Engineer: The nanobody covers a surface of strands and an adjoining loop, where hydrophobic side chains lie among arginines and aspartates. The target is a fibronectin type III domain-containing protein from Alistipes.

Target: MKKLLPLLFLLLPVGCEVLEEDISHDRVPVVAPADKVSVAAGTVDFRWAAVEYATGYEFTAVSPSFAAAGRVVADTVIRADTLARRFGCRLSLPAGEYEWCVTGFNGGYKTPSEIRSLTVLPAEEPQEPSQSE

Starting nanobody: DVQLVESGGGLVQPGGSLRLSCAASGFTFSSYTMGWFRQAPGKEREFIGAINSVGNMSFYAVSEWGRFTISRDNSKNTLYLQMNSLRPEDTAVYYCAALDKNRRFDSSYVDYWGQGTLVTVSS

Predicted complex (target, then binder):
């Protein structure tokens, strides 16, 4: 037993998680839309501020809700190596009920999931004055 | 042959607007998430944002939310970048990119690059 294992390989932490900042107690600073808001149908802006030490974000939206095993409307991972301080997505949504969530992540950790709800109203109401003719 | 050809670059004054186009050929444009990148002189290439294959979702990573809008017209195989309220810091070469087919908005995986178009924002 005269040969040693490469000691350098044994000194390295298991994966990059040991070197990553622990963001599991941070929250994604959501800018828009507000929880439980109603908006018009069309393009909806979802905005959040950067989480320090996050390397990416997960954005998920469902209809009508996560609990109802709703239809996935958006489920995406965004990895952007940038100094940007604000992120967001624009999503075209028909009228309906939605829940959505954005989380930040790095190689070892992710922020808590914070579910928000959204009601999307019809973009224009039907013509009401047809009763007068 | 795959081609991504950017156009619409040029010289613009601060506060101005510019619309870039990217004409795609040689692949199934409507199957790709498409993105925009830029590279300022002496800086690394920066991811601006991307739009999904059907065009109903876009993501943005630039520091100035709301100034840039990505759109696409699948009937014309064309990607667009609308840039408003331009600043000298927006001076860069702008690149059209086809991200991996069926991949999410992951700027680390680009199948095809355009050659770029120069945008100069100066008085």
């Amino acid at each position: 037993m005269k040969k040693l294992l490469p000691l350098l390989f044994l000194l390295l932490p298991v994966g990059c998680e040991v070197l990553e900042e622990d963001i599991s107690h941070d929250r994604v600073p959501v800018v828009a839309p507000a929880d439980k808001v109603s908006v018009a149908a069309g393009t909806v802006d979802f905005r959040w501020a950067a989480v320090e030490y996050a390397t990416g974000y997960e954005f998920t939206a469902v209809s009508p809700s996560f609990a109802a095993a709703g239809r996935v409307v958006a489920d995406t991972v965004i990895r952007a190596d940038t100094l940007a301080r604000r992120f967001g997505c624009r999503l075209s949504l028909p009228a309906g009920e939605y829940e959505w969530c954005v989380t930040g992540f790095n190689g070892g950790y992710k922020t808590p999931s914070e579910i928000r709800s959204l009601t999307v109203l019809p973009a224009e109401e039907p013509q009401e004055p047809s009763q007068s003719e | 042959d795959v081609q991504l050809v950017e156009s619409g670059g040029g010289l613009v004054q601060p506060g101005g607007s510019l619309r870039l186009s990217c004409a795609a050929s040689g692949f199934t444009f409507s199957s790709y998430t498409m993105g925009w990148f830029r590279q300022a002189p002496g800086k690394e290439r920066e991811f601006i944002g991307a739009i999904n294959s059907v065009g109903n979702m876009s993501f943005y990573a630039v520091s100035e939310w709301g100034r840039f809008t990505i759109s696409r017209d699948n009937s014309k195989n064309t990607l667009y970048l609308q840039m408003n309220s331009l600043r000298p810091e927006d001076t860069a070469v702008y690149y059209c990119a086809a991200l991996d087919k069926n991949r999410r908005f992951d700027s680390s995986y680009v199948d095809y690059w355009g050659q770029g178009t120069l945008v100069t924002v100066s008085s």

How do they meet?

Analyst: All structures and effects on binding here come from a predictive model, not from experiments. With each chain numbered sequentially, binder N56, S58 and Y60, in and just after CDR2, pair backbones with target S92, R90 and G88. Binder M57 and F59 cover hydrophobic residues, framework W65 lies alongside, and CDR3 meets target V77 to R79.

Engineer: Binder S58 has that backbone hydrogen bond to target R90. What does S58T do?

Analyst: It is expected to reduce affinity sharply, so the start remains the baseline. The bond survives, and the contacts do not explain why an added methyl group costs so much.

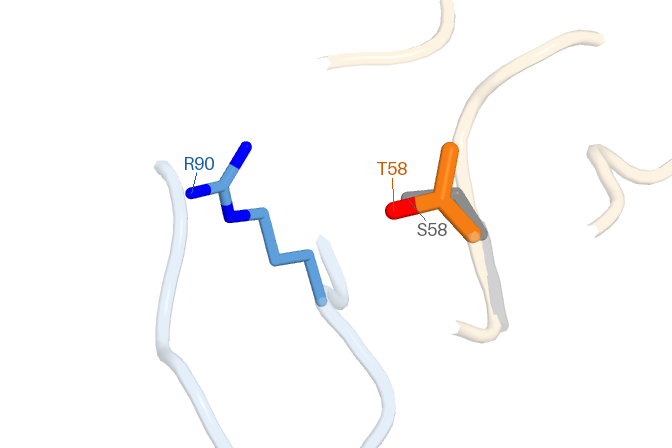
S58T beside target R90, with the old side chain gray, the new one orange and target residues blue. Dashes in these pictures mark polar contacts in a single prediction; a bond that most other predictions lack is treated as absent in the text.

Engineer: What about M57W/S58G/F59I? Flanking S58, binder M57 touches target F59, A74, T76, C89 and L91, while binder F59 touches target W48, I78, F87 and G88.

Analyst: The predicted effect is strongly negative, and the baseline stays. The mutant cannot be placed reliably on the target. Reshaping both hydrophobic side chains around a flexible glycine may disrupt the strand, but no single substitution can be blamed.

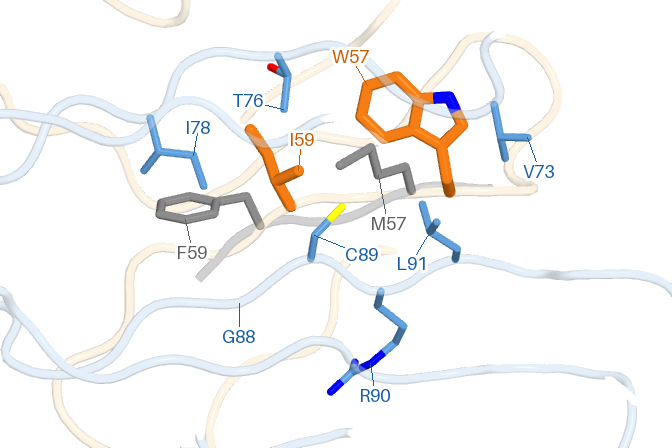
F59I and M57W with target V73, T76, I78 and G88 to L91.

Engineer: In CDR3, D106 rests against target R79, and S108 has no stable partner. How does D106Q/S108R fare?

Analyst: This mutant is expected to reduce affinity greatly and is dropped. Q106 moves to target D81, and R108 stays free. Despite new bonds elsewhere, binder F105 and S107 lose hydrogen bonds to the backbone of target V77 and R79, suggesting a shifted loop.

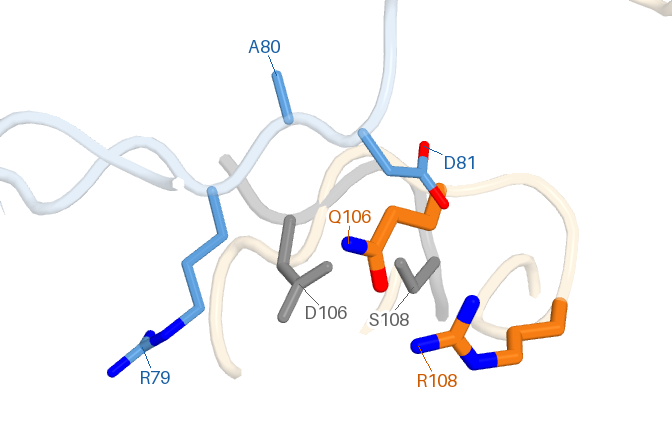
D106Q/S108R near target R79, A80 and D81, with the old binder laid onto the new pose.

Engineer: Binder R104 lies against target V77. What follows from R104E?

Analyst: The predicted effect is positive, making this the baseline. E104 only grazes target T76, and the same two hydrogen bonds disappear, so the contacts do not explain the gain. A negative charge may be more welcome in the neighborhood of target R79.

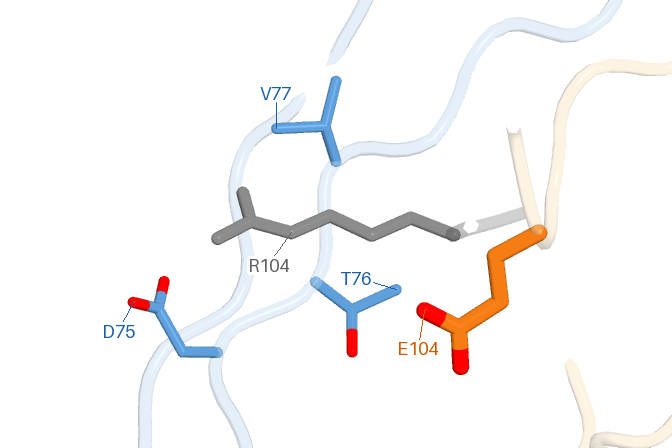
R104E with target D75, T76 and V77.

Engineer: And N56S, where the asparagine pairs backbones with target S92?

Analyst: Predicted affinity is essentially unchanged, so N56 stays. Serine makes the same bond, which plausibly needs no help from the asparagine side chain.

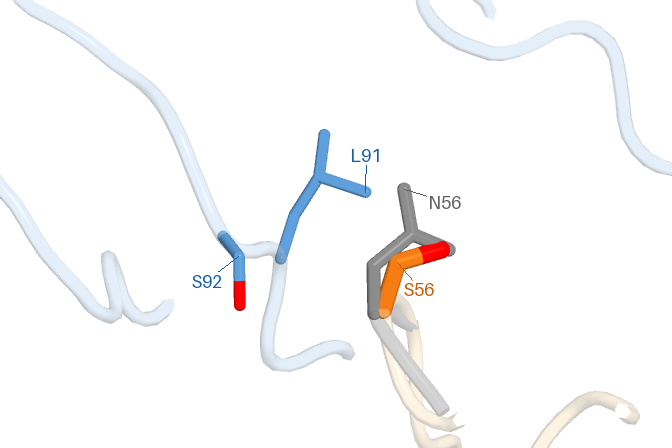
N56S with target L91 and S92.

Engineer: D106G removes the side chain resting on target R79. What happens?

Analyst: It is expected to reduce affinity substantially and is not kept. G106 just brushes target D81, while binder F47 and F59 lose contact with target A80. In this sequence, glycine may loosen the loop and disturb nearby packing.

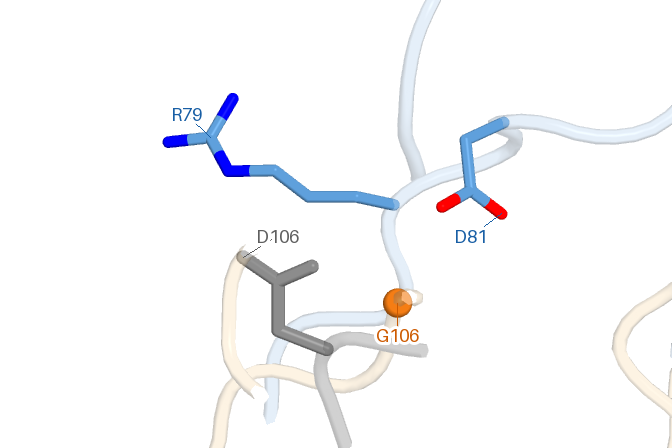
D106G with target R79 and D81.

Engineer: Consider N56L/D106W/S108D. Binder N56 bonds to target S92, D106 meets target R79, and S108 now grazes target D81.

Analyst: The baseline holds, because the predicted effect is strongly negative. L56 loses the backbone bond, W106 still meets target R79, and D108 puts a like charge beside target D81. Both lost pairing and repulsion could contribute.

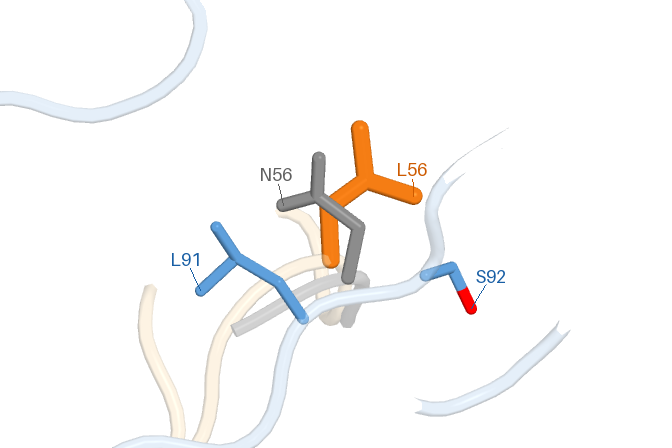
N56L with target L91 and S92.

Engineer: How about S53Q/F105L? Binder S53 has no lasting contact, while F105 touches target T76 and I78 and pairs backbones with target R79.

Analyst: The pair is expected to enhance affinity and joins the baseline. Q53 remains free. L105 touches target T76 and pairs with target V77, and binder F47 reaches target I78. A smaller hydrophobic side chain may fit better here, though neither substitution is seen alone.

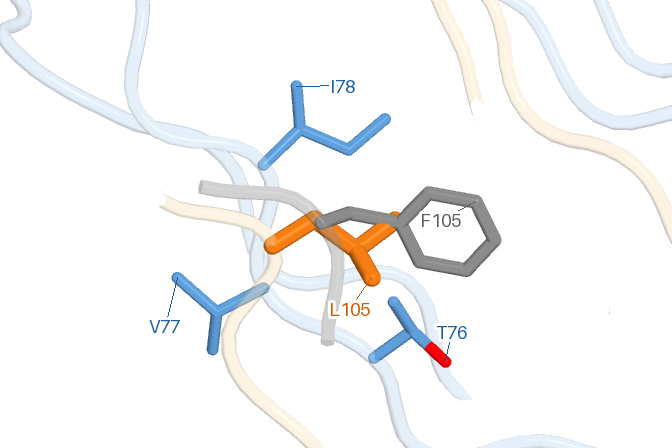
F105L with target T76, V77 and I78.

Engineer: What does S58G do by itself, at the serine paired with target R90?

Analyst: Its predicted effect is large and negative, so serine stays. The pairing persists, but binder V62 and S63 lose target R86, and binder W65 loses target W48. Glycine's flexibility may unsettle the framework stretch that follows.

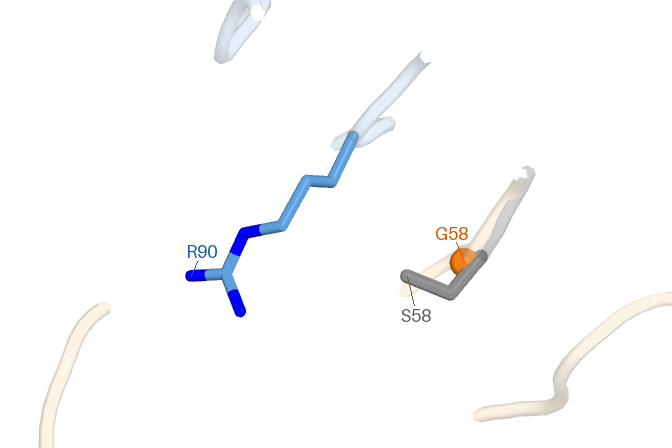
S58G with target R90.

Engineer: Take L105T/D106Q, where the leucine meets target T76 and V77 and the aspartate meets target R79.

Analyst: That is expected to reduce affinity, and neither is retained. T105 hydrogen-bonds to the backbone of target R79, which Q106 also touches. Binder F47 loses target I78, and binder F59 loses target F59 and T76, so the hydrophobic cluster may be weakened.

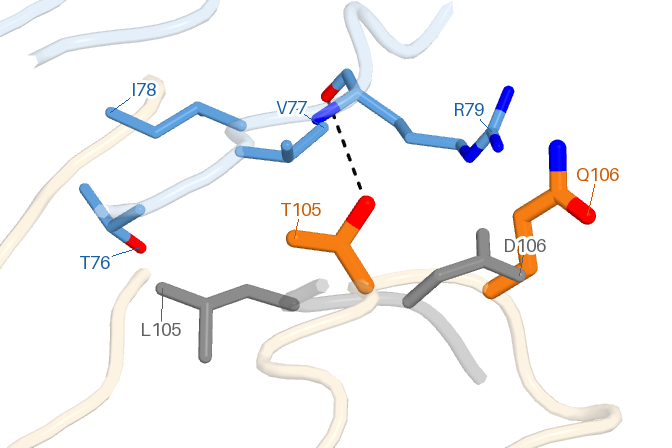
L105T/D106Q with target T76 to R79.

Engineer: And K101S/D106G/S107R? Of the old residues, only D106 has a steady contact, with target R79.

Analyst: Here the predicted effect is positive, and all three enter the baseline. S101 is free, while G106 and R107 only skim target R79 and D81, respectively. However, binder L105 gains target I78 and a backbone bond to target R79, against which binder Y109 also settles. Since D106G alone is unfavorable in an earlier baseline, glycine probably suits this loop only with particular neighbors.

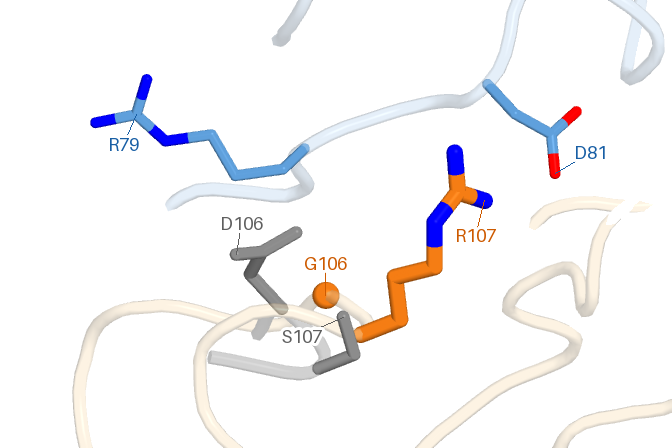
D106G and S107R with target R79 and D81.

Engineer: Binder R103 now forms salt bridges with target E58 and D75 and pairs backbones with target V77. What of R103K?

Analyst: The predicted effect is about neutral, and arginine stays. Lysine keeps the backbone bond and the bridge to target D75, suggesting that the bridge to target E58 is dispensable.

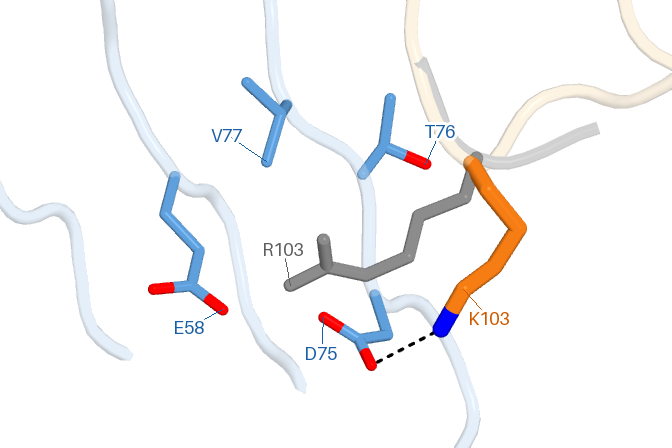
R103K with target E58 and D75 to V77.

Engineer: What about S58E/L105T/Y109R? Binder S58 pairs with target R90, L105 runs along target T76 to R79, and Y109 leans on target R79.

Analyst: This mutant is expected to reduce affinity, leaving the baseline intact. E58 adds a salt bridge to target R90, but T105 gives up leucine's packing and R109 finds no stable partner. Those losses may outweigh the new charge pair.

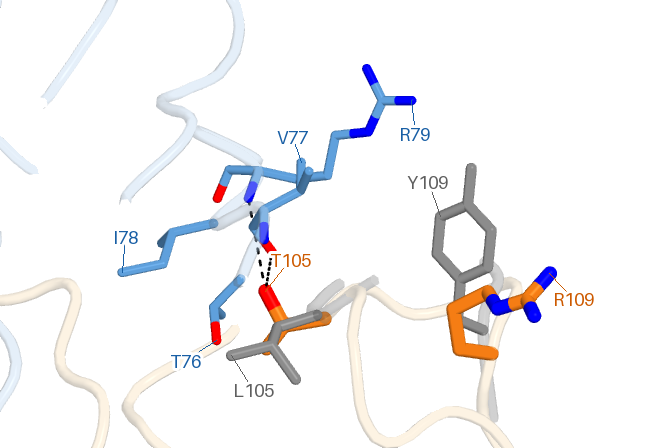
L105T and Y109R with target T76 to R79.

Engineer: S58T/L99G changes the partner of target R90 and a leucine with no regular target contact. How does it compare?

Analyst: The predicted effect is strongly negative, so both are discarded. T58 keeps its bond and G99 is free, but binder V62 and W65 lose contacts. As S58T is also unfavorable alone, threonine's branching may sit poorly here, although G99 could contribute.

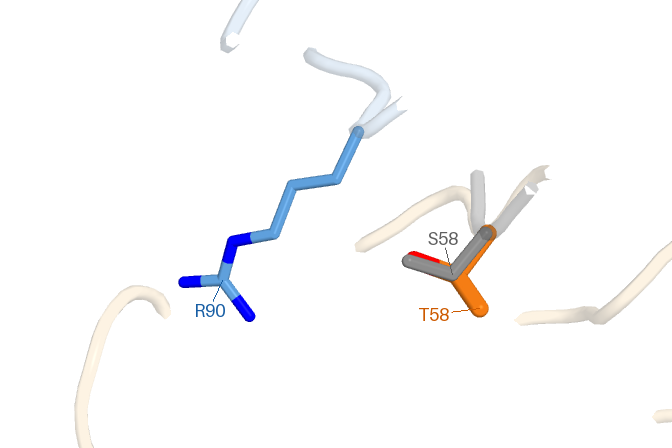
S58T with target R90.

Engineer: In D100T/G106S/D111K, neither aspartate has a steady target partner, and the glycine skims target R79. What is the result?

Analyst: Affinity is expected to stay about level, and the baseline is unchanged. T100 and K111 remain free. S106 lies against target R79 while binder Y109 leaves it, perhaps an even trade.

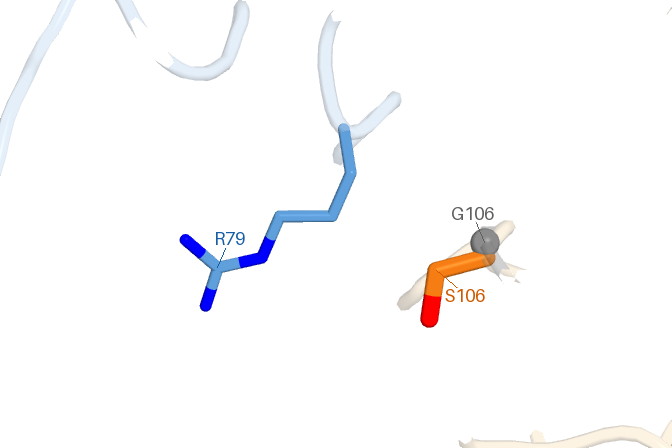
G106S with target R79.

Engineer: And F59T/R103L/G106D? Binder F59 covers target T76, I78 and C89, R103 bridges target E58 and D75, and G106 skims target R79.

Analyst: Together they are expected to reduce affinity steeply and are not adopted. T59 loses target T76, L103 cannot form salt bridges, and D106 touches target R79 but approaches the like charge of target D81. Binder L105 also loses its packing. Any of these could matter.

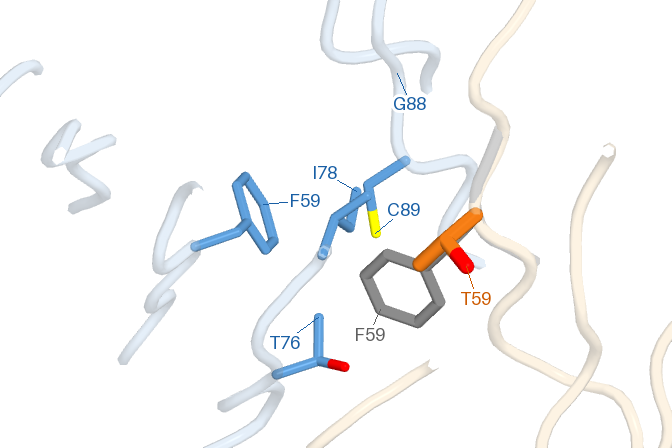
Binder F59T with target F59, T76, I78, G88 and C89.

Engineer: R103W/Y109S replaces that bridging arginine and the tyrosine on target R79. What is predicted?

Analyst: A large negative effect, so the baseline stands. W103 keeps only the backbone bond to target V77, S109 has no stable contact, and binder L105 loses target I78. Backbone pairing apparently cannot make up for the lost charge and packing.

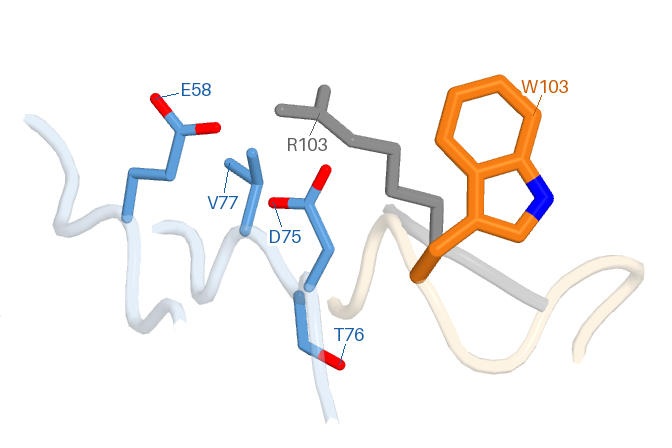
R103W with target E58 and D75 to V77.

Engineer: Which design comes out best overall?

Analyst: The one carrying S53Q/K101S/R104E/F105L/D106G/S107R. These substitutions are expected to enhance affinity greatly over the start, and the interface is modelled with confidence.

Its sequence: DVQLVESGGGLVQPGGSLRLSCAASGFTFSSYTMGWFRQAPGKEREFIGAINQVGNMSFYAVSEWGRFTISRDNSKNTLYLQMNSLRPEDTAVYYCAALDSNRELGRSYVDYWGQGTLVTVSS

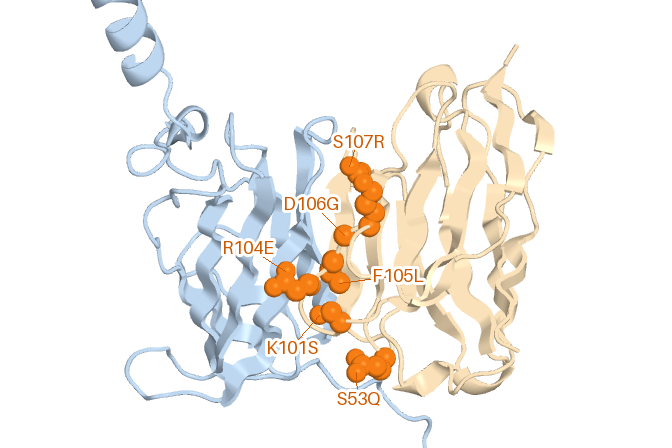
The whole final complex, with the target pale blue, the binder pale orange and side chains that differ from the start as orange spheres.

Engineer: What does this target want from a binder?

Analyst: The predictions favor backbone pairing along two stretches. In one, binder N56, S58, Y60 and V62 pair with target S92, R90, G88 and R86, supported by hydrophobic binder residues F47, M57, F59 and W65. Position 56 accepts asparagine or serine, while 58 prefers serine.

In the other, CDR3 follows target D75 to R79. The predictions favor a positive side chain at 103 for target D75, leucine at 105 over target T76 and I78, and glutamate at 104, which in the best design forms a salt bridge with target R79. Binder Y109 also covers that arginine, though this contact appears replaceable, and glycine at 106 depends on context.

They disfavor threonine or glycine at 58. On evidence from combined substitutions only, they also disfavor threonine at 59 or 105, an uncharged 103, and acidic side chains close to target D81.